# Mutating a nanobody against an Oscillibacter DUF5348 domain-containing protein

Target sequence: MREGILIPDMQSGRADIHFSSDDCYGGLHCGTTMDIWLNEQWVPTRIEMDSRGWFLVGVQIETLWGQRVRIRW

Starting nanobody: DVQLVESGGGLVQAGGSLRVSCAASGRTSSILLVGWFRQAPGKEREFVAAILVNIGYKYYADSVKGRFTISRDSAKNTVYLQMNSLKPEDTAVYYCAAMEPGQQNATPSEDSWSYWGQGTQVTVSS

This is the structural model for those sequences.
């Protein structure tokens, strides 16, 4: 599993994960699973897209962007 | 609501530098992404740069990469655009824009951005 930060990819409109320097996941797809760091623990989740934009399933957060995540890479 | 006020525009010679500022006031805790757009006479407004304010991740249009630097002073709720190696083609009204957190897509498209300043004029003479 590799840790990173959720960011928007402004050119493609996709969610992405920033790992370090110029190293990113390369654009997330709907159904991609990951863990999010919440309340001092990793919580399994999945990213999806609806008419309002990208979201993490089953997770209550004010914003997607800037959240600490980890993904099988 | 959030108010954005740009300042620091002016007249500068080609090859020169200028720093524009965007001061945010109001419900600034609801702002996640702050960016700069510009509009030259007779052209569409175009994306210039943005910063994800919680982690400092930065975005630049290809036309300004290496010349412009976006930064933030969190104590003053102010975002700066340092413009170096200015060209006449950089002449435009520069607009500050902000995006709230949530599920919305973050794109360079104007309709993704909720708050806009009134703009500051930057003129680069040859």
């Amino acid at each position: 599993m590799r840790e990173g930060i959720l960011i928007p990819d402004m050119q493609s409109g996709r969610a992405d994960i920033h790992f370090s320097s110029d190293d990113c996941y390369g654009g997330l797809h709907c159904g991609t699973t990951m863990d999010i760091w919440l309340n001092e623990q990793w919580v399994p989740t999945r990213i999806e897209m609806d008419s309002r934009g990208w979201f993490l399933v089953g997770v209550q957060i004010e914003t997607l962007w800037g959240q600490r995540v980890r993904i099988r890479w | 609501d959030v108010q954005l006020v740009e300042s620091g525009g002016g007249l500068v010679q080609a090859g020169g530098s200028l720093r524009v500022s965007c001061a945010a006031s109001g419900r600034t805790s609801s702002i996640l992404l702050v960016g700069w757009f510009r509009q030259a006479p007779g052209k569409e407004r175009e994306f210039v740069a943005a910063i994800l304010v919680n982690i400092g991740y930065k975005y630049y249009a290809d036309s300004v990469k290496g010349r412009f630097t976006i930064s933030r002073d969190s104590a003053k709720n102010t975002v700066y655009l340092q413009m170096n190696s200015l060209k006449p083609e950089d002449t435009a009204v520069y607009y500050c824009a902000a995006m709230e957190p949530g599920q919305q897509n973050a794109t360079p498209s104007e309709d993704s951005w909720s708050y806009w300043g009134q703009g500051t004029q930057v003129t680069v003479s040859s």

The target site combines strand residues, including I5, I7, P8, H18 and W54, with loop residues such as M10, R52, T63 and W65. Numbering is sequential along each chain and follows no antibody scheme.

All structures and outcomes here come from computation, with no affinity measured. Each round mutates the running best nanobody, and only improvements are carried forward.

## Round 1

Problem: L52W/N105V enlarges a CDR2 leucine that grazes target I7, P8 and W65, and replaces a CDR3 asparagine that skims target R52, G53 and W54. What happens?

Solution: Predicted binding is weaker, and no reliable pose emerges. Crowding by tryptophan or loss of the polar amide could be responsible.

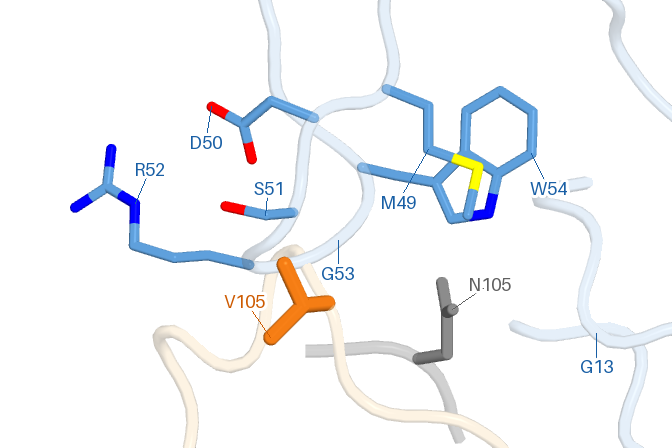
N105V overlaid on the earlier pose, with the old side chain gray, the new one orange and target residues, including R52, G53 and W54, blue. In every panel, a dashed line is a polar contact in that particular model; the text goes by what most predictions agree on, which may be fewer bonds.

## Round 2

Problem: In CDR2, Y59 lies against target P8 and M10 and hydrogen-bonds to the P8 backbone. How does Y59K fare?

Solution: The modelled interface deteriorates sharply, leaving the pose uncertain. A flexible, charged lysine probably cannot replace the ring on this nonpolar patch.

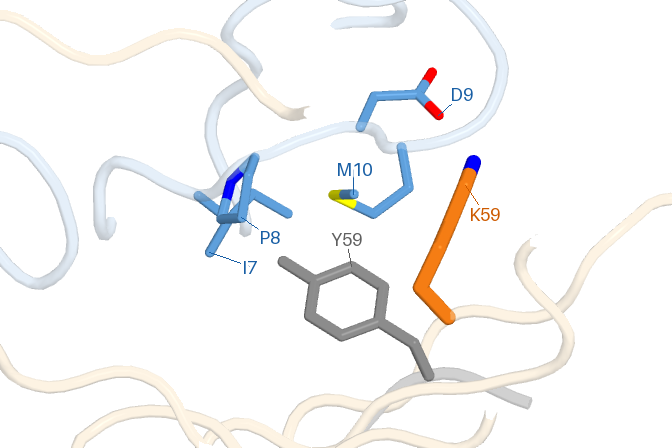
Y59K beside target I7, P8, D9 and M10.

## Round 3

Problem: Y57 in CDR2 rests on target I7 and H18, while P101 in CDR3 has no consistent partner. What does Y57N/P101L do?

Solution: The variant is predicted to bind far worse and cannot be placed reliably. Lost aromatic packing is a plausible cause, though the two mutations are not separated.

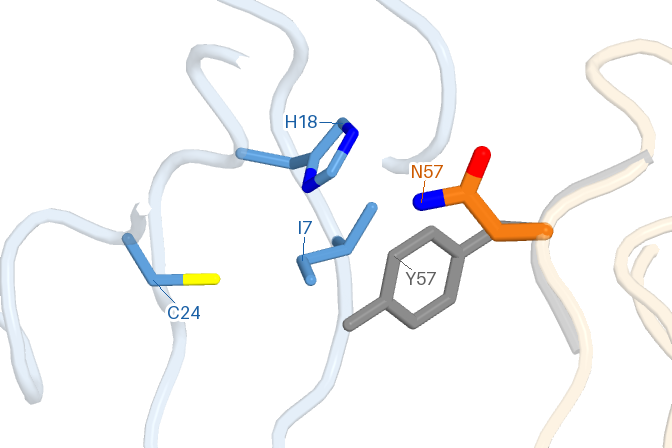
Y57N overlaid on the earlier pose, near target I7, H18 and C24.

## Round 4

Problem: Y59V puts a small hydrophobic residue where the CDR2 tyrosine meets target P8 and M10. What follows?

Solution: Predicted binding is weaker, with no dependable pose. Hydrophobicity alone seems insufficient, since valine lacks tyrosine's reach and hydroxyl.

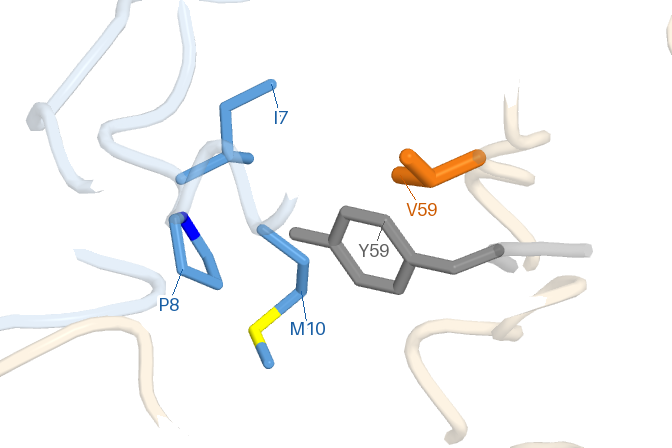
Y59V beside target I7, P8 and M10.

## Round 5

Problem: Q103 in CDR3 leans on target R52. What is the effect of Q103R?

Solution: Predicted binding is about the same, so glutamine stays. The arginine finds no lasting contact, suggesting that the original packing contributes little.

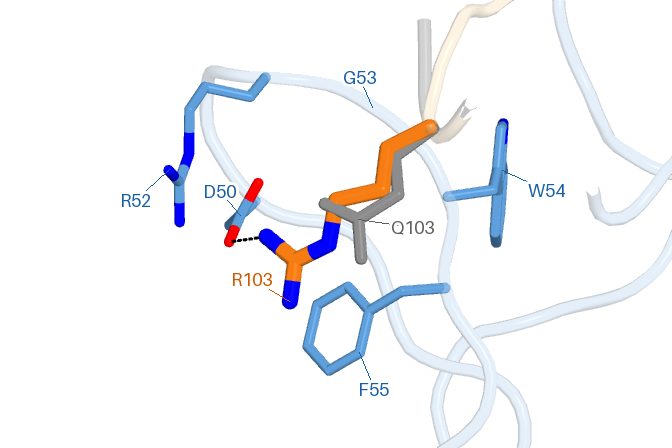
Q103R near target D50, R52 and W54.

## Round 6

Problem: N54 in CDR2 hydrogen-bonds to the backbone of target W65. What comes of shortening it with N54S?

Solution: The modelled interface improves, and N54S joins the running best. Serine makes no steady contact, and binder I55 leaves target I5. However, binder L33 and L52 now pack against target M10 and P8 respectively, and binder Y57 hydrogen-bonds to target H18. The smaller residue may let its neighbours settle better.

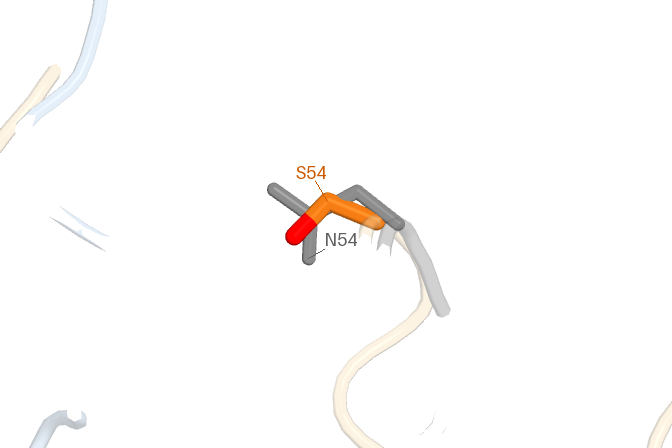
N54S, with the old binder overlaid on the new pose and no target residue close enough to draw.

## Round 7

Problem: N105 in CDR3 now pairs backbones with target W54, hydrogen-bonds to T63 and the L64 backbone, and packs against L64. How does N105L fare?

Solution: This is expected to be a weaker binder. The pose shifts, and leucine only brushes the target around M49 and W54. Losing the amide's hydrogen bonds is a likely cost.

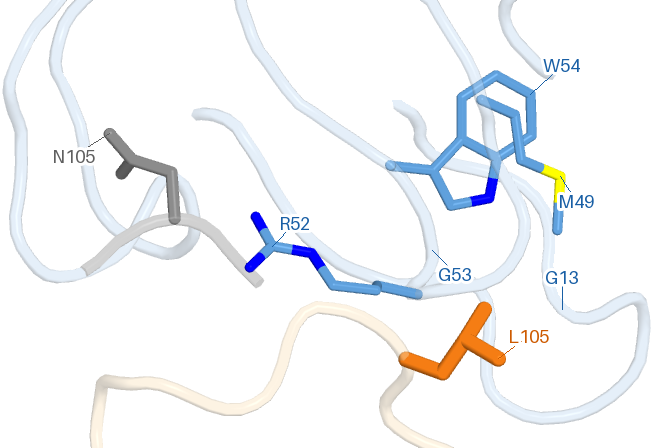
N105L near target M49, R52 and W54, with the old binder overlaid on the new pose.

## Round 8

Problem: A106 in CDR3 lightly touches target G53 and W65. What does A106P do?

Solution: Predicted binding is far stronger, and A106P is kept. In a shifted pose, proline nestles against target P8, M10 and W65. Binder I55, Y59 and P101 gain packing on target I5, P8 and E62 respectively, while binder L33 and L52 lose theirs and I55 leaves target G66. The ring probably fills a nonpolar patch while stiffening the loop.

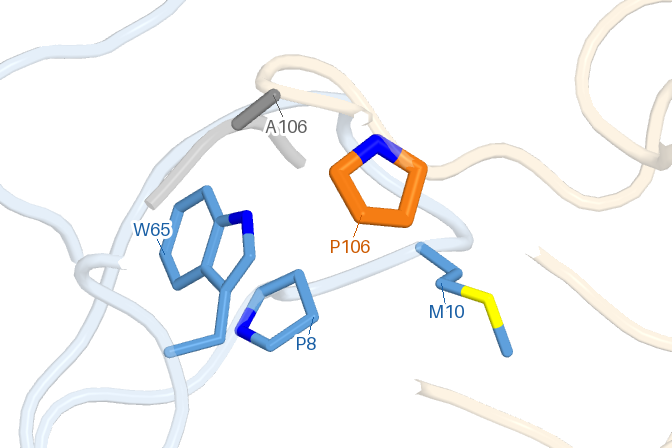
A106P beside target P8, M10 and W65, with the old binder overlaid on the new pose.

## Round 9

Problem: Q104 in CDR3 lies on target R52 and G53 and hydrogen-bonds to the W54 backbone. What follows from Q104R?

Solution: The modelled interface is no better or worse overall. Arginine keeps those contacts and adds a salt bridge to target D50. Repulsion from target R52, along with contacts lost at binder P101, may cancel the gain.

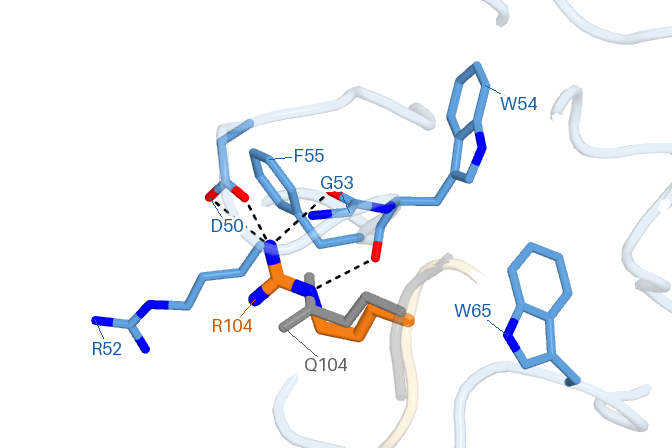
Q104R among target D50, R52, W54 and F55.

## Round 10

Problem: In the current pose, CDR3's N105 only skims target G13, M49 and R52 through W54. What happens with N105Y?

Solution: The variant is predicted to bind much worse. Tyrosine packs against target M49 and W54, but binder P101 and Q103 lose their backbone hydrogen bonds to target T63 and W65. Its bulk may dislodge the loop.

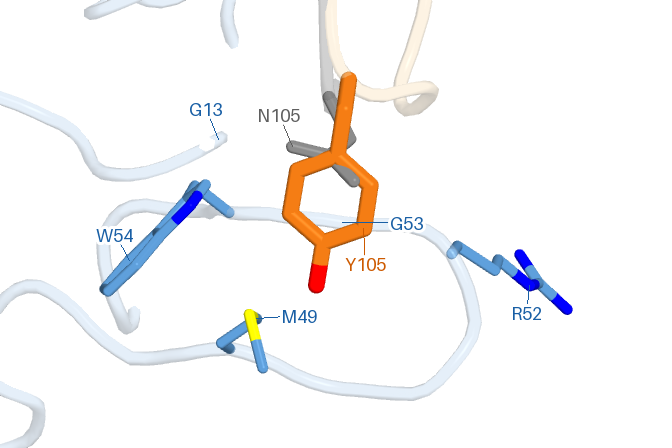
N105Y near target G13, M49 and W54.

## Round 11

Problem: L32 in CDR1 sits against target W65. How does the isomer swap L32I fare?

Solution: Predicted binding is weaker. Isoleucine still meets target W65 and also reaches T63, so the contacts do not explain the decline.

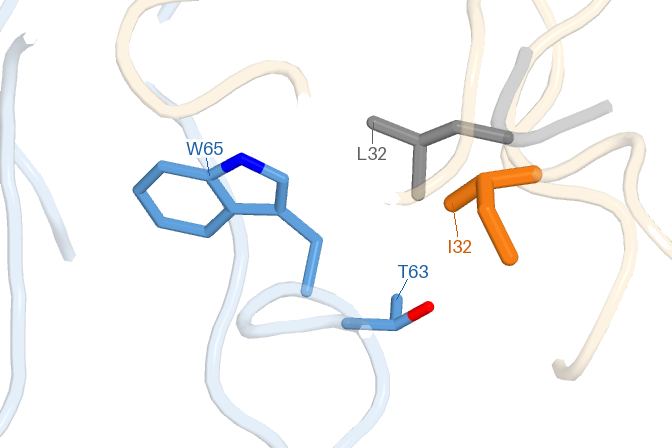
L32I beside target T63 and W65.

## Round 12

Problem: In CDR2, A50 grazes target M10, and Y57 covers target I7 and H18. What does A50W/Y57K do?

Solution: The modelled interface deteriorates greatly, with no trustworthy pose. Removing Y57 again accompanies a large loss, although crowding by tryptophan could also contribute.

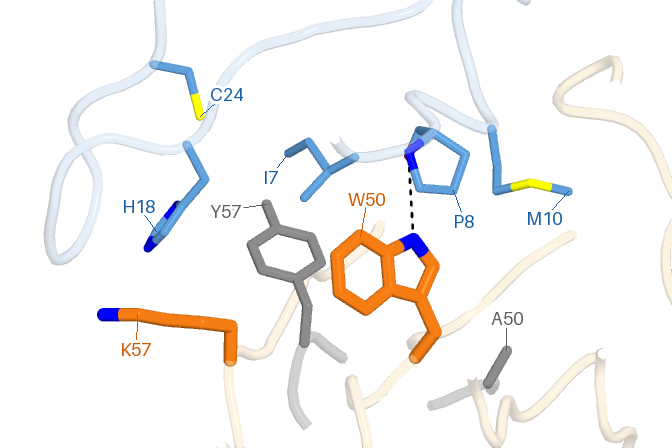
A50W/Y57K near target I7, M10 and H18.

## Round 13

Problem: I55 in CDR2 contacts target I5. What is the effect of I55M?

Solution: Predicted binding is essentially unchanged. Methionine makes the same contact, so this spot appears to tolerate different hydrophobic shapes.

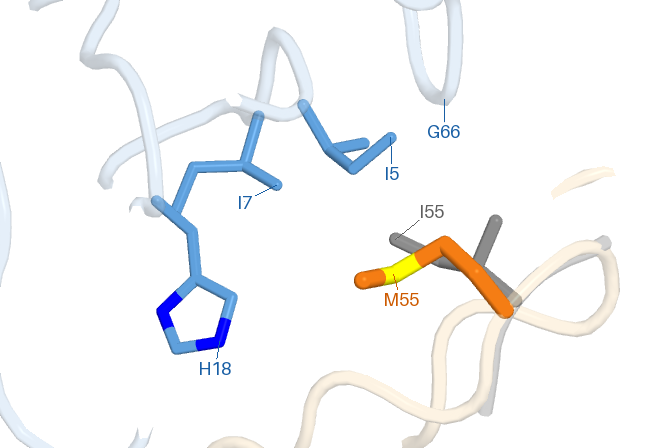
I55M near target I5, I7, H18 and G66.

## Round 14

Problem: L33 in CDR1 only just reaches target M10. What comes of trimming it with L33A?

Solution: The variant is expected to be a weaker binder. Alanine has no stable contact, binder P106 loses target M10, and binder P101 loses target E62 and T63. Leucine may support CDR3 indirectly.

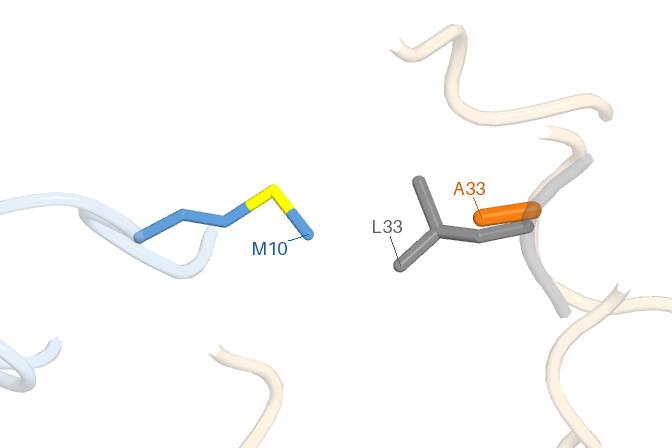
L33A near target M10.

## Round 15

Problem: P106 in CDR3 fits against target P8, M10 and W65. How does P106K fare?

Solution: Predicted binding is far weaker. The pose shifts, and lysine merely brushes target R52, G53 and W65. Its charge probably suits the nonpolar patch poorly, and the ring's constraint is gone.

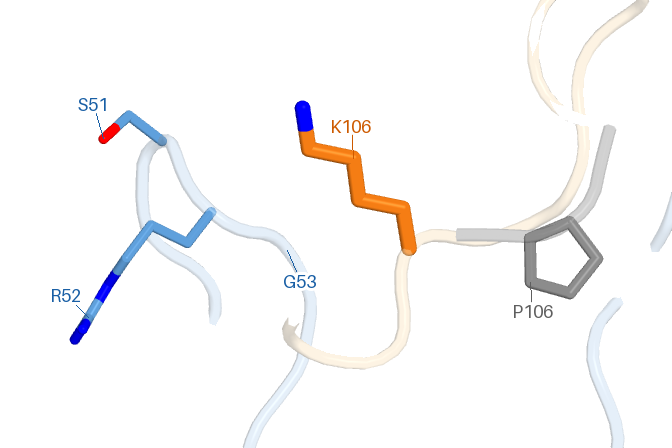
P106K near target S51, R52 and G53, with the old binder overlaid on the new pose.

## Round 16

Problem: P106L offers the same patch, target P8, M10 and W65, another hydrophobic side chain. What happens?

Solution: The modelled interface deteriorates sharply. Leucine keeps target P8 and W65, but neither it nor binder F47 packs against M10. Proline's shape and rigidity seem to matter beyond its hydrophobicity.

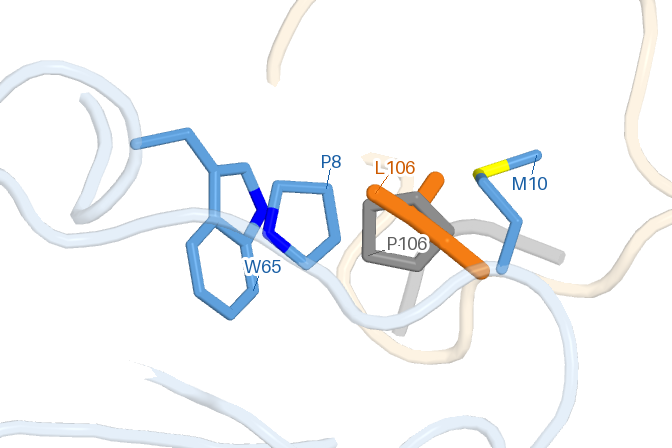
P106L beside target P8, M10 and W65.

## Round 17

Problem: P101 in CDR3 touches target E62, and its backbone hydrogen-bonds to target T63. What does P101Q do?

Solution: The variant is predicted to bind about equally well. Glutamine keeps the backbone bond and packs against target T63 instead, suggesting that proline is dispensable here.

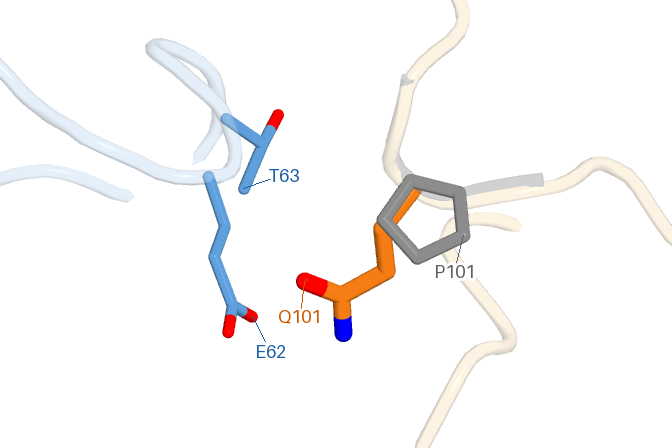
P101Q beside target E62 and T63.

## Round 18

Problem: I55V/P101L shortens the CDR2 residue on target I5 and replaces the CDR3 proline at target E62 and T63. What follows?

Solution: Predicted binding is stronger, and both mutations are kept. Valine contacts target I5 and G66, while leucine packs against target E62 and T63 and retains the backbone bond. Either may improve the fit, as neither is tested alone.

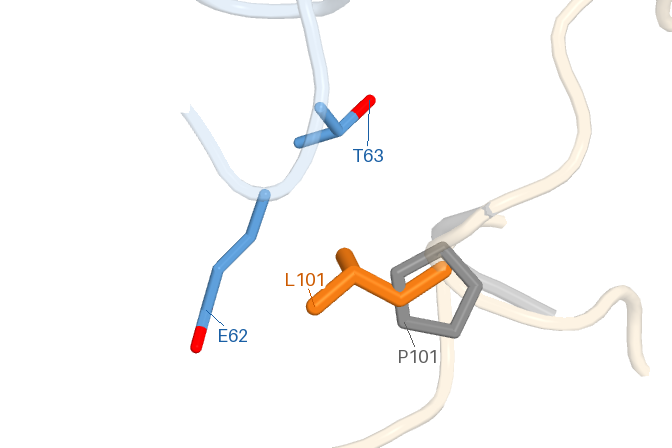
P101L beside target E62 and T63.

## The final design and what the target wants

The overall best carries N54S/I55V/P101L/A106P. It is predicted to bind far better than the start, with a confidently modelled interface.

Final sequence: DVQLVESGGGLVQAGGSLRVSCAASGRTSSILLVGWFRQAPGKEREFVAAILVSVGYKYYADSVKGRFTISRDSAKNTVYLQMNSLKPEDTAVYYCAAMELGQQNPTPSEDSWSYWGQGTQVTVSS

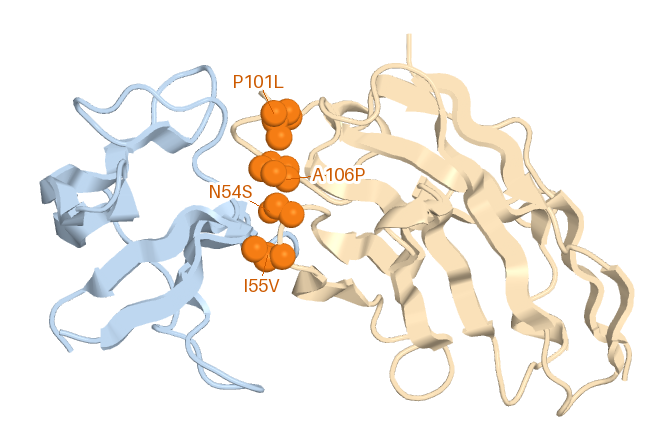
The final complex, with the target pale blue, the binder pale orange and side chains that differ from the start as orange spheres.

The predictions favor covering target P8, M10 and W65 with closely fitting, largely nonpolar side chains. Proline at binder position 106 is central, joined by L32 on target W65 and by framework F47 and CDR3 P108 on target M10. Binder L33 appears to lend support.

In CDR2, they favor tyrosine at 59 and probably at 57, a small serine at 54, and a modest hydrophobic residue at 55 facing target I5. CDR3 positions 101, 103 and 104 use their backbones to hydrogen-bond with target T63, W65 and W54 respectively. They tolerate some side-chain variation, with leucine at 101 in the best design.

The predictions argue against lysine at binder positions 59 or 106, leucine at 106, isoleucine at 32, alanine at 33, and hydrophobic or bulky replacements for N105. An added contact, even a salt bridge, need not improve the modelled interface when the loop gives up others.